Antibody Fv variants against a Motilimonas DUF2492 family protein

The target is a DUF2492 family protein from Motilimonas, and the sequence used here may be just one domain of it. The binding site is largely helical, bordered by acidic loops. The binder is an antibody Fv, made of heavy-chain and light-chain variable domains.

Target sequence: MSNKVHVHDVLNMMSQSAEQYSTDSLIAAMQRTFGEDAQYRSCSQQGMDAAQAVSFLKGKGKFEGDDSGFTRKAGDTCSHS

Starting design: VH: QVQLQQSDAELVKPGASVKISCKASGYTYTDLFIHWVKQKPEQGLEWIGYILIFSGSTKYNEKFKGKATLTADKSSSTAYMQLNSLTSEDSAVYFCKMSSPAYWGQGTTLTVSS VL: DIVMTQSQKFMSTSLGNRVSVTCKASQNIGNYLAWFQQKPGQSPKTLIYSASKRHSGVPDRFTGSGSGTDFTLTINNVQSEDLAEYFCQQDFFYPYTFGGGTKLEIK

This is the structural model for those sequences.
């Protein structure tokens, strides 16, 4: 458990690409970018794997579009509640 | 066109193990997720888990941890599901599927009978 | 786990009619909802993904609607080949879960 990736780093990765994602392709992109064994965190949760981190971001409404091609929601930056 | 070809039907005794295969072909993806689904006629469909073929990365429904083990052979683009300690409750049709894009294998019928 | 409820197990209709199959999620799942068709003795076939988008090759008489917790699959101009069971599935949170199914019978 050496690398803890903040979910904002995931959103930043998405913003730096023109790529649109499905749930599965986002998980794969995260593992390629941050490592297959990466752990993810937010202000409220730690110890997430990539799939859990995507589910967390889904639950927080951070994506625009649908599973045929979603991106990071516009205007939704690093503000925490 | 993407195809998911599953292994043939199995008839096995209680307490045995079985390994069901799902071979993917006709695709161009580098990130191939294979999801597994169990279907019993009166109990509906249950998601077992997924495997990312090329990394071996897995996710399991907690209900199936210890029952199912997902593995893959990336050189043949084949996913495997091993089911252990079989009982009559494991008798079902098992499907592999992709979700994005959505394609289903033909199903593998498992019958656990003495 | 998110419980997906299809309250009608059976529906009966005539050719050319319009039918609606409903699905209710136990919590808000946004638009992360798919519909599948399963004909007797066959594997499921994806009809709708993301609540309302038709999968490739699906006739436009199949439409999906709803978001959040209440979802509907509508079949306009029912054809004889629509004799099948219809399932919803959420892909919002793991484990992914399915509705209990609705069998459509055609008189």
């Amino acid at each position: 458990m050496s690398n803890k990736v903040h979910v904002h780093d995931v959103l930043n990765m998405m913003s730096q690409s023109a790529e649109q994602y499905s749930t599965d392709s986002l998980i794969a992109a995260m593992q390629r970018t941050f490592g297959e064994d990466a752990q993810y965190r937010s202000c409220s949760q730690q110890g997430m794997d990539a799939a859990q981190a995507v589910s967390f971001l889904k639950g927080k409404g951070k994506f625009e579009g649908d599973d045929s091609g979603f991106t990071r929601k516009a205007g939704d930056t690093c503000s925490h509640s | 066109q993407v195809q998911l070809q599953q292994s043939d039907a199995e008839l096995v005794k209680p307490g045995a193990s079985v390994k069901i295969s799902c071979k993917a072909s006709g695709y161009t993806y580098t990130d191939l997720f294979i999801h597994w689904v169990k279907q019993k006629p009166e109990q509906g469909l249950e998601w077992i888990g997924y495997i990312l073929i090329f990394s071996g990365s897995t996710k399991y429904n907690e209900k199936f941890k210890g029952k199912a083990t997902l593995t893959a052979d990336k050189s043949s683009s084949t996913a495997y599901m091993q089911l252990n300690s079989l009982t009559s409750e494991d008798s079902a049709v098992y499907f592999c599927k992709m979700s994005s894009p959505a394609y289903w294998g033909q199903g593998t019928t498992l019958t656990v009978s003495s | 786990d998110i419980v997906m409820t299809q309250s009608q197990k059976f529906m009966s209709t005539s050719l050319g009619n319009r039918v609606s199959v409903t699905c209710k999620a136990s919590q808000n799942i946004g638009n992360y909802l798919a519909w599948f068709q399963q004909k007797p003795g066959q594997s499921p076939k994806t009809l709708i993904y993301s609540a309302s988008k038709r999968h490739s090759g699906v006739p436009d008489r199949f439409t999906g609607s709803g978001s959040g917790t209440d979802f509907t699959l509508t079949i306009n101009n029912v054809q004889s080949e629509d004799l099948a069971e219809y399932f919803c599935q959420q892909d919002f949170f793991y484990p992914y879960t399915f509705g209990g199914g609705t069998k459509l019978e055609i008189k």

Residues are numbered sequentially along each chain, not by an antibody numbering scheme. All the structures and binding effects described here are computed, and none has been measured.

At the outset, the heavy chain meets the target's helical stretch from D24 to R32 and also reaches D49 and A51. The light chain lies along the target's helix from A51 to G59 and the loop from D66 to S68. Each mutant is built on the running best and compared with it, beginning with the starting design.

Mutant 1. The change is heavy-chain D31->N in CDR-H1, where the aspartate packs against target A28 and forms a salt bridge with target R32. The mutant is predicted to bind far worse and is dropped. It has no reliable modelled pose, so its contacts are unknown. Asparagine is close to aspartate in size but uncharged, which suggests that the negative charge facing R32 is what matters.

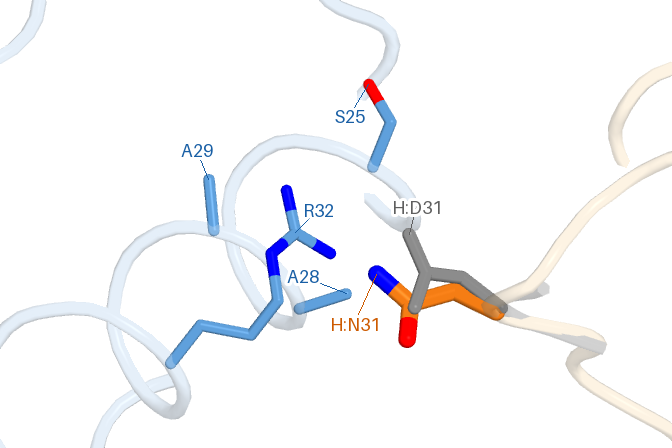
Heavy-chain D31->N is laid onto the earlier design's pose near target A28 and R32, with the old side chain gray, the new one orange and target residues blue. In every panel, a dashed line is a polar contact in that particular model; only those that persist from model to model count as bonds in the text.

Mutant 2. Heavy-chain F33->I is paired with light-chain Y94->L. The phenylalanine, in CDR-H1, rests on target D24, I27 and A28, and the tyrosine, in CDR-L3, rests on target A51. Predicted binding is much worse, and the model cannot place the antibody with confidence. Both changes swap a broad ring for a smaller, branched side chain that may cover the helices less well, but this pair cannot show which is responsible.

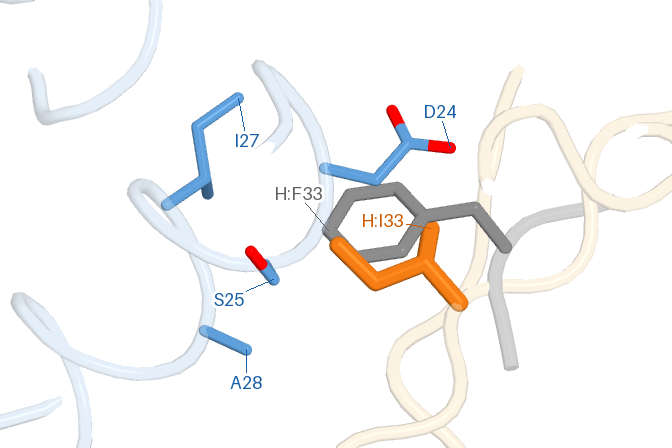
Heavy-chain F33->I is shown with target D24, I27 and A28.

Mutant 3. This mutant combines heavy-chain Y50->E in CDR-H2 with heavy-chain S100->L in CDR-H3. The tyrosine only grazes target I27 and A51, while the serine hydrogen-bonds to target D67. The combination is predicted to bind worse and is set aside. The new glutamate sits near the like charge of target D24, and the leucine packs on target S68 without the hydrogen bond. Heavy-chain K59 also loses its packing on target A51. Either charge repulsion or the missing hydrogen bond could account for the decline.

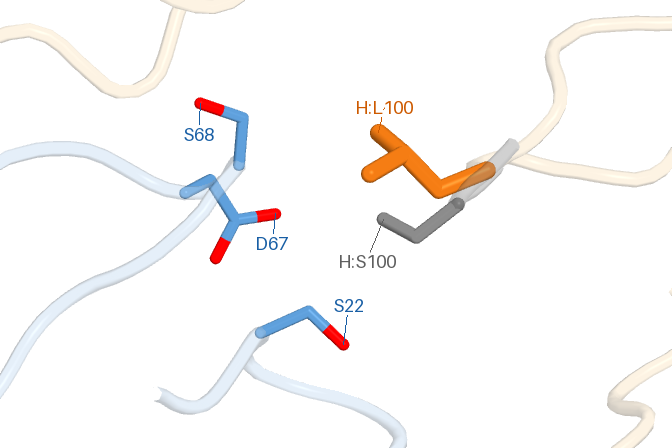
Heavy-chain S100->L is shown with target S22, D67 and S68.

Mutant 4. Heavy-chain T30->K alters a CDR-H1 residue that has no consistent contact with the target. The mutant is predicted to bind better and becomes the running best, so K30 is carried forward. The lysine lies near target R32, another positive charge, which would ordinarily be unfavorable. The contacts do not explain this gain.

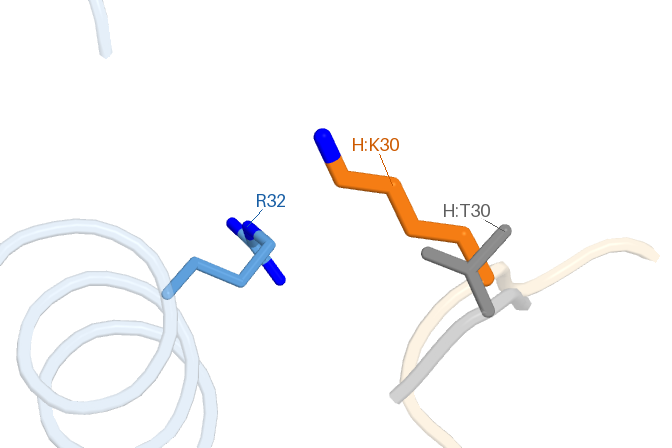
Heavy-chain T30->K is shown with target R32.

Mutant 5. Light-chain Y32->N in CDR-L1 comes with light-chain F92->L in CDR-L3. Both original rings pack on target K58, and the phenylalanine also touches target G59. The prediction is for far worse binding, with no trustworthy pose. Aromatic rings make good partners for the long hydrocarbon stem of a lysine, so removing both may leave K58 poorly supported, though their separate roles are unresolved.

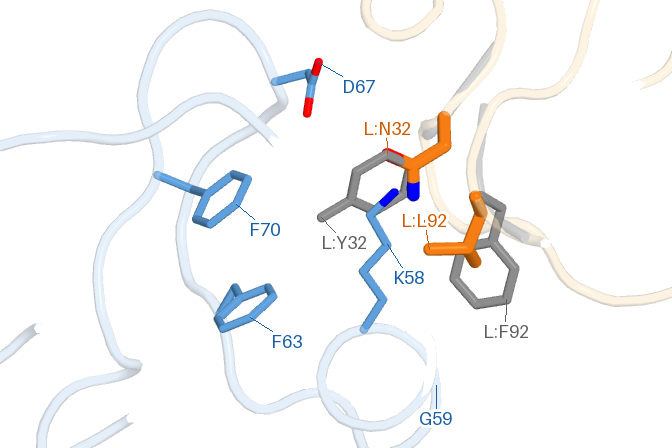
Light-chain F92->L and Y32->N are laid onto the earlier design's pose near target K58, G59 and D67.

Mutant 6. The changes are heavy-chain F33->Y, at the ring lying on target D24, I27 and A28, and light-chain N31->K, at a CDR-L1 residue that just brushes target G65. This mutant is predicted to bind much worse, and its placement is uncertain. Tyrosine adds only a hydroxyl, but that group may be hard to fit into a snug contact. The new lysine could also be at fault.

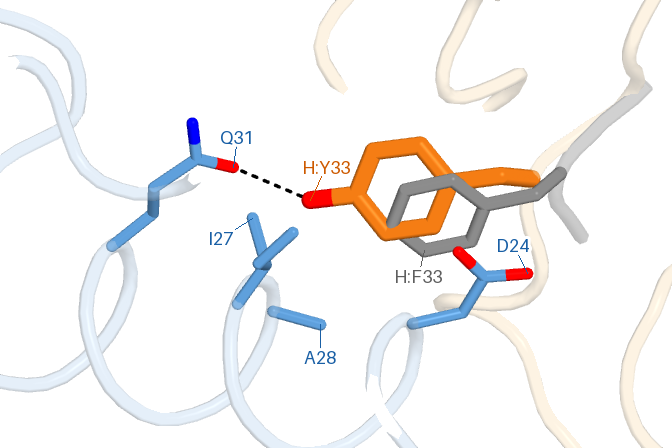
Heavy-chain F33->Y is shown with target D24, I27, A28 and Q31.

Mutant 7. Light-chain Y32->W enlarges the ring on target K58. It is joined by light-chain D91->L in CDR-L3, where the aspartate hydrogen-bonds to K58 through its backbone and sits near the like charge of target D67. Binding is predicted to be worse, so neither change is kept. The tryptophan retains K58 and also reaches target D66, D67 and F70, while the leucine keeps the backbone bond and removes the like-charge pairing. These contacts look favorable and leave the result unexplained: a larger contact surface does not guarantee a better design.

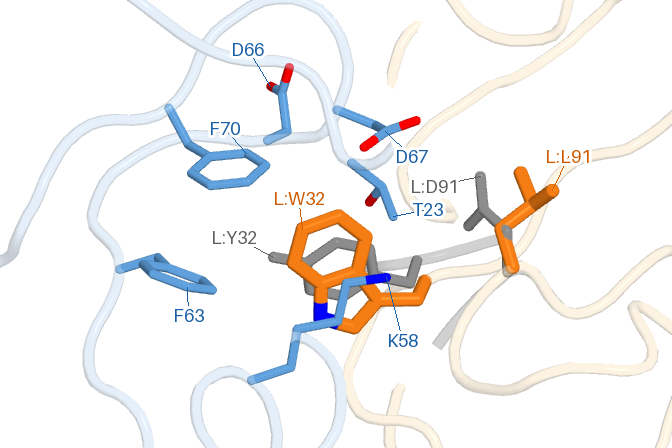
Light-chain Y32->W and D91->L are shown with target K58, D66, D67 and F70.

Mutant 8. Heavy-chain F33->L replaces the ring on target D24, I27 and A28, and light-chain Y32->P replaces the ring on target K58. Together they are predicted to bind far worse, and no dependable pose emerges. Leucine is hydrophobic but lacks a flat face, and proline is short and may distort CDR-L1. Either could undermine the packing.

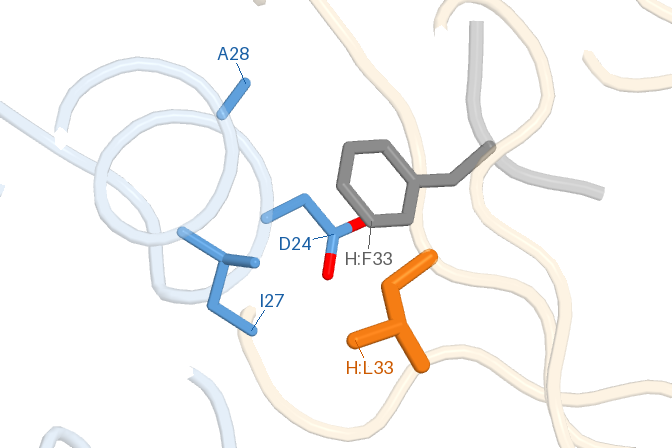
Heavy-chain F33->L is shown with target D24, I27 and A28.

Mutant 9. Heavy-chain Y50->K alters the residue skimming target I27 and A51, while light-chain F92->E alters the one packed on target K58 and G59. The model predicts much worse binding and does not settle on a pose. A glutamate beside K58 might seem complementary, but both changes put charges where rings used to be. The cost of taking those charges out of water is one possible reason.

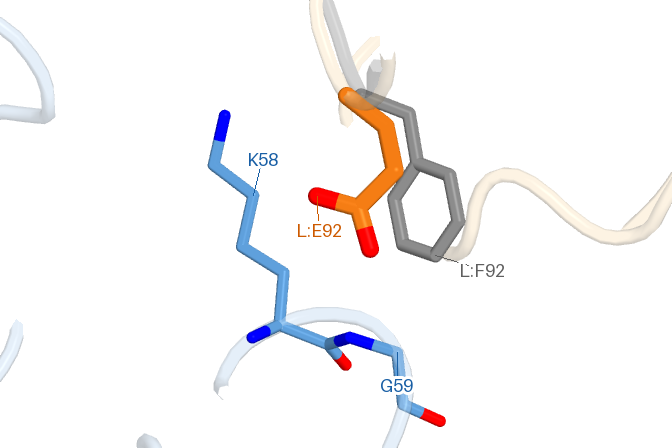
Light-chain F92->E is laid onto the earlier design's pose near target K58 and G59.

Mutant 10. Light-chain F92->V and F93->Y change neighbors in CDR-L3. In the running best, F92 packs on target K58 and G59, and F93 on target S55. Predicted binding is about the same, and the running best stays. The valine keeps K58 and makes a backbone hydrogen bond to target S55, while the tyrosine takes over G59. Heavy-chain Y50 gains packing on target A51 and light-chain Y94 on target S55, but light-chain Y49, S50 and K53 lose packing on the target's D66 to S68 loop. The gains and losses may simply cancel.

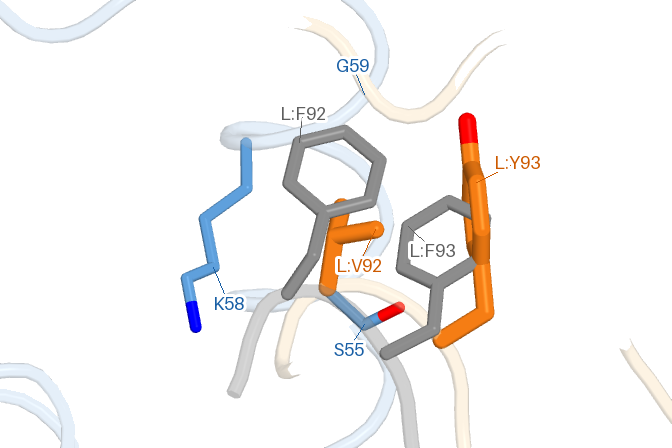
Light-chain F92->V and F93->Y are shown with target S55, K58 and G59.

Mutant 11. Heavy-chain S55->T changes a CDR-H2 residue in faint contact with target E36, and light-chain Y49->I changes a framework residue packed on target S68. The pair is predicted to bind better, and both changes enter the running best. The threonine now packs on E36, plausibly helped by its extra methyl group, while the isoleucine only grazes target D66 and S68. The ring at light-chain position 49 appears dispensable here, but the gain cannot be assigned to either change alone.

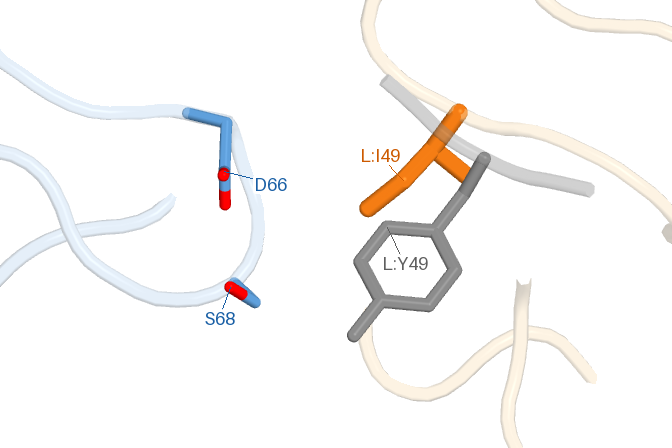
Light-chain Y49->I is shown with target D66 and S68.

Mutant 12. Heavy-chain D31->A replaces the residue that packs on target A28 and pairs with target R32, and heavy-chain T55->D replaces the one packed on target E36. Far worse binding is predicted, without a credible pose. Alanine cannot form the salt bridge, which echoes mutant 1. The new aspartate may also be repelled by E36.

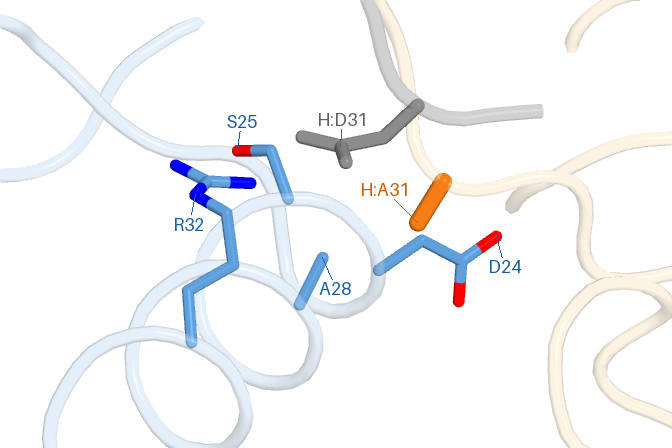
Heavy-chain D31->A is shown with target D24, A28 and R32.

Mutant 13. The only change is light-chain Y32->R, at the ring against target K58. This mutant is predicted to bind much worse, and the model finds no convincing placement. Target D66 and D67 are nearby, but the arginine would also bring a positive charge to K58 while removing the ring. The single change shows that this position is sensitive, and it suggests that the tyrosine's packing is worth more than a possible charge pair with the loop.

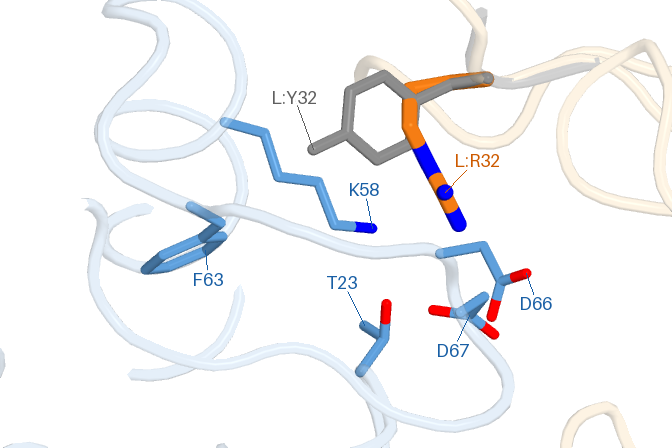
Light-chain Y32->R is shown with target K58, D66 and D67.

Mutant 14. Heavy-chain D31->N, at the residue touching target A28 and R32, is combined with heavy-chain S100->N, at the serine hydrogen-bonded to target D67. The result is predicted to bind far worse. Heavy-chain N31 still packs on A28 but has no salt bridge. Heavy-chain N100 hydrogen-bonds to both the side chain and backbone of D67, and it packs on and hydrogen-bonds to target S22. Given mutant 1, the lost salt bridge is the likely cause, and the added hydrogen bonds do not make up for it.

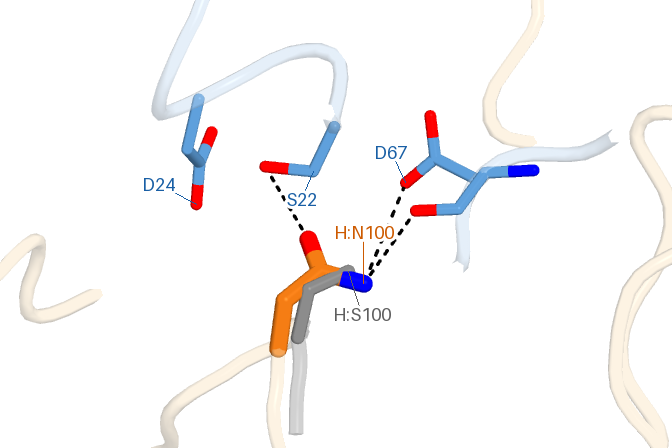
Heavy-chain S100->N is shown with target S22, D24 and D67.

Mutant 15. Heavy-chain F33->I is made alone, at the ring covering target D24, I27 and A28. Predicted binding is much worse. The isoleucine keeps D24 and I27 but loses A28. Heavy-chain K30 is no longer close to target R32, and heavy-chain D31 comes near the like charge of target E19, hinting that CDR-H1 sits differently. The phenylalanine's particular shape probably seats this loop on the helix, which fits the poor predictions for the mutants carrying leucine or tyrosine here.

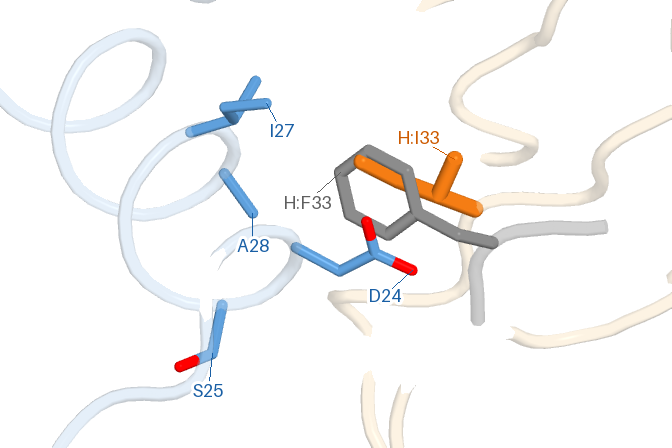
Heavy-chain F33->I is shown with target D24, S25, I27 and A28.

Mutant 16. Heavy-chain S99->N changes a CDR-H3 residue in marginal contact with target D24, and light-chain F93->V changes the ring packed on target S55. This mutant is predicted to bind better and takes over as the running best, with both changes retained. The asparagine still only brushes D24, and the valine still packs on target S55. A small hydrophobic side chain seems sufficient at light-chain position 93, but the contacts reveal neither why the pair helps nor which change matters more.

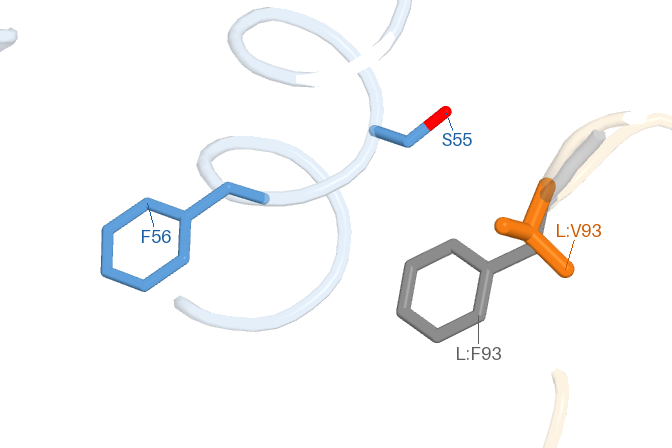
Light-chain F93->V is shown with target S55 and F56.

Mutant 17. Heavy-chain K59->R changes the CDR-H2 lysine that forms a salt bridge with target D49 and packs on target A51. Light-chain F92->W changes a residue that packs on target K58 and G59 and now makes a backbone hydrogen bond to target S55. The pair is predicted to bind worse and is not kept. The arginine preserves the lysine's contacts, and the tryptophan preserves the packing, though its backbone bond moves to K58. Light-chain Y32 gains packing on target D67 and light-chain S50 on target D66, while heavy-chain S100 loses its hydrogen bond to the D67 backbone. The bulkier side chains may shift the fit unfavorably, although neither is tested alone.

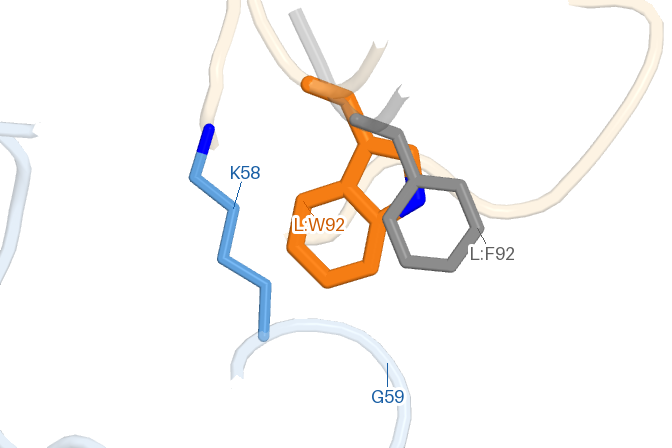
Light-chain F92->W is shown with target K58 and G59.

The overall best is mutant 16, which carries heavy-chain T30->K, S55->T and S99->N with light-chain Y49->I and F93->V. It is predicted to bind far better than the starting design, and its interface is modelled with confidence.

Final design: VH: QVQLQQSDAELVKPGASVKISCKASGYTYKDLFIHWVKQKPEQGLEWIGYILIFTGSTKYNEKFKGKATLTADKSSSTAYMQLNSLTSEDSAVYFCKMNSPAYWGQGTTLTVSS VL: DIVMTQSQKFMSTSLGNRVSVTCKASQNIGNYLAWFQQKPGQSPKTLIISASKRHSGVPDRFTGSGSGTDFTLTINNVQSEDLAEYFCQQDFVYPYTFGGGTKLEIK

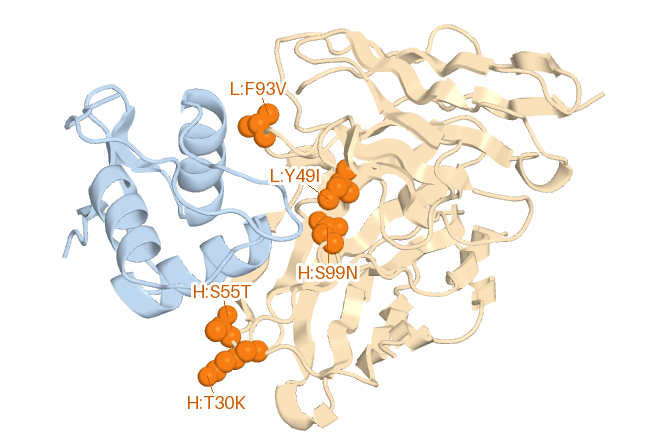
The whole final complex is shown with the target pale blue, the binder pale orange and the side chains that differ from the start as orange spheres.

For this target, the predictions favor keeping the central contacts and making changes around them. Single changes give the clearest evidence for three residues: heavy-chain D31, a negative charge facing target R32; heavy-chain F33, a plain aromatic ring on target D24, I27 and A28; and light-chain Y32, a ring against target K58.

The best model also keeps polar partners for the target's polar groups: heavy-chain H35 with D24, heavy-chain S57 with Q31, heavy-chain K59 with D49, heavy-chain S100 with D67, and light-chain K53 with D66 and S68. Hydrophobic packing comes from heavy-chain L52 on target A28, light-chain F92 on target K58 and G59, and light-chain Y94 on target A51. These residues are either untested or changed only in pairs, and light-chain position 92 tolerates valine when its neighbor becomes tyrosine.

Around this core, the predictions favor lysine at heavy-chain position 30, threonine at heavy-chain 55 together with isoleucine at light-chain 49, and asparagine at heavy-chain 99 together with valine at light-chain 93. They argue against neutralizing heavy-chain D31 or replacing heavy-chain F33 or light-chain Y32. More tentatively, they disfavor charges at heavy-chain 50 or light-chain 92, an acid facing target E36, and tryptophan beside target K58, even where the larger ring adds contacts.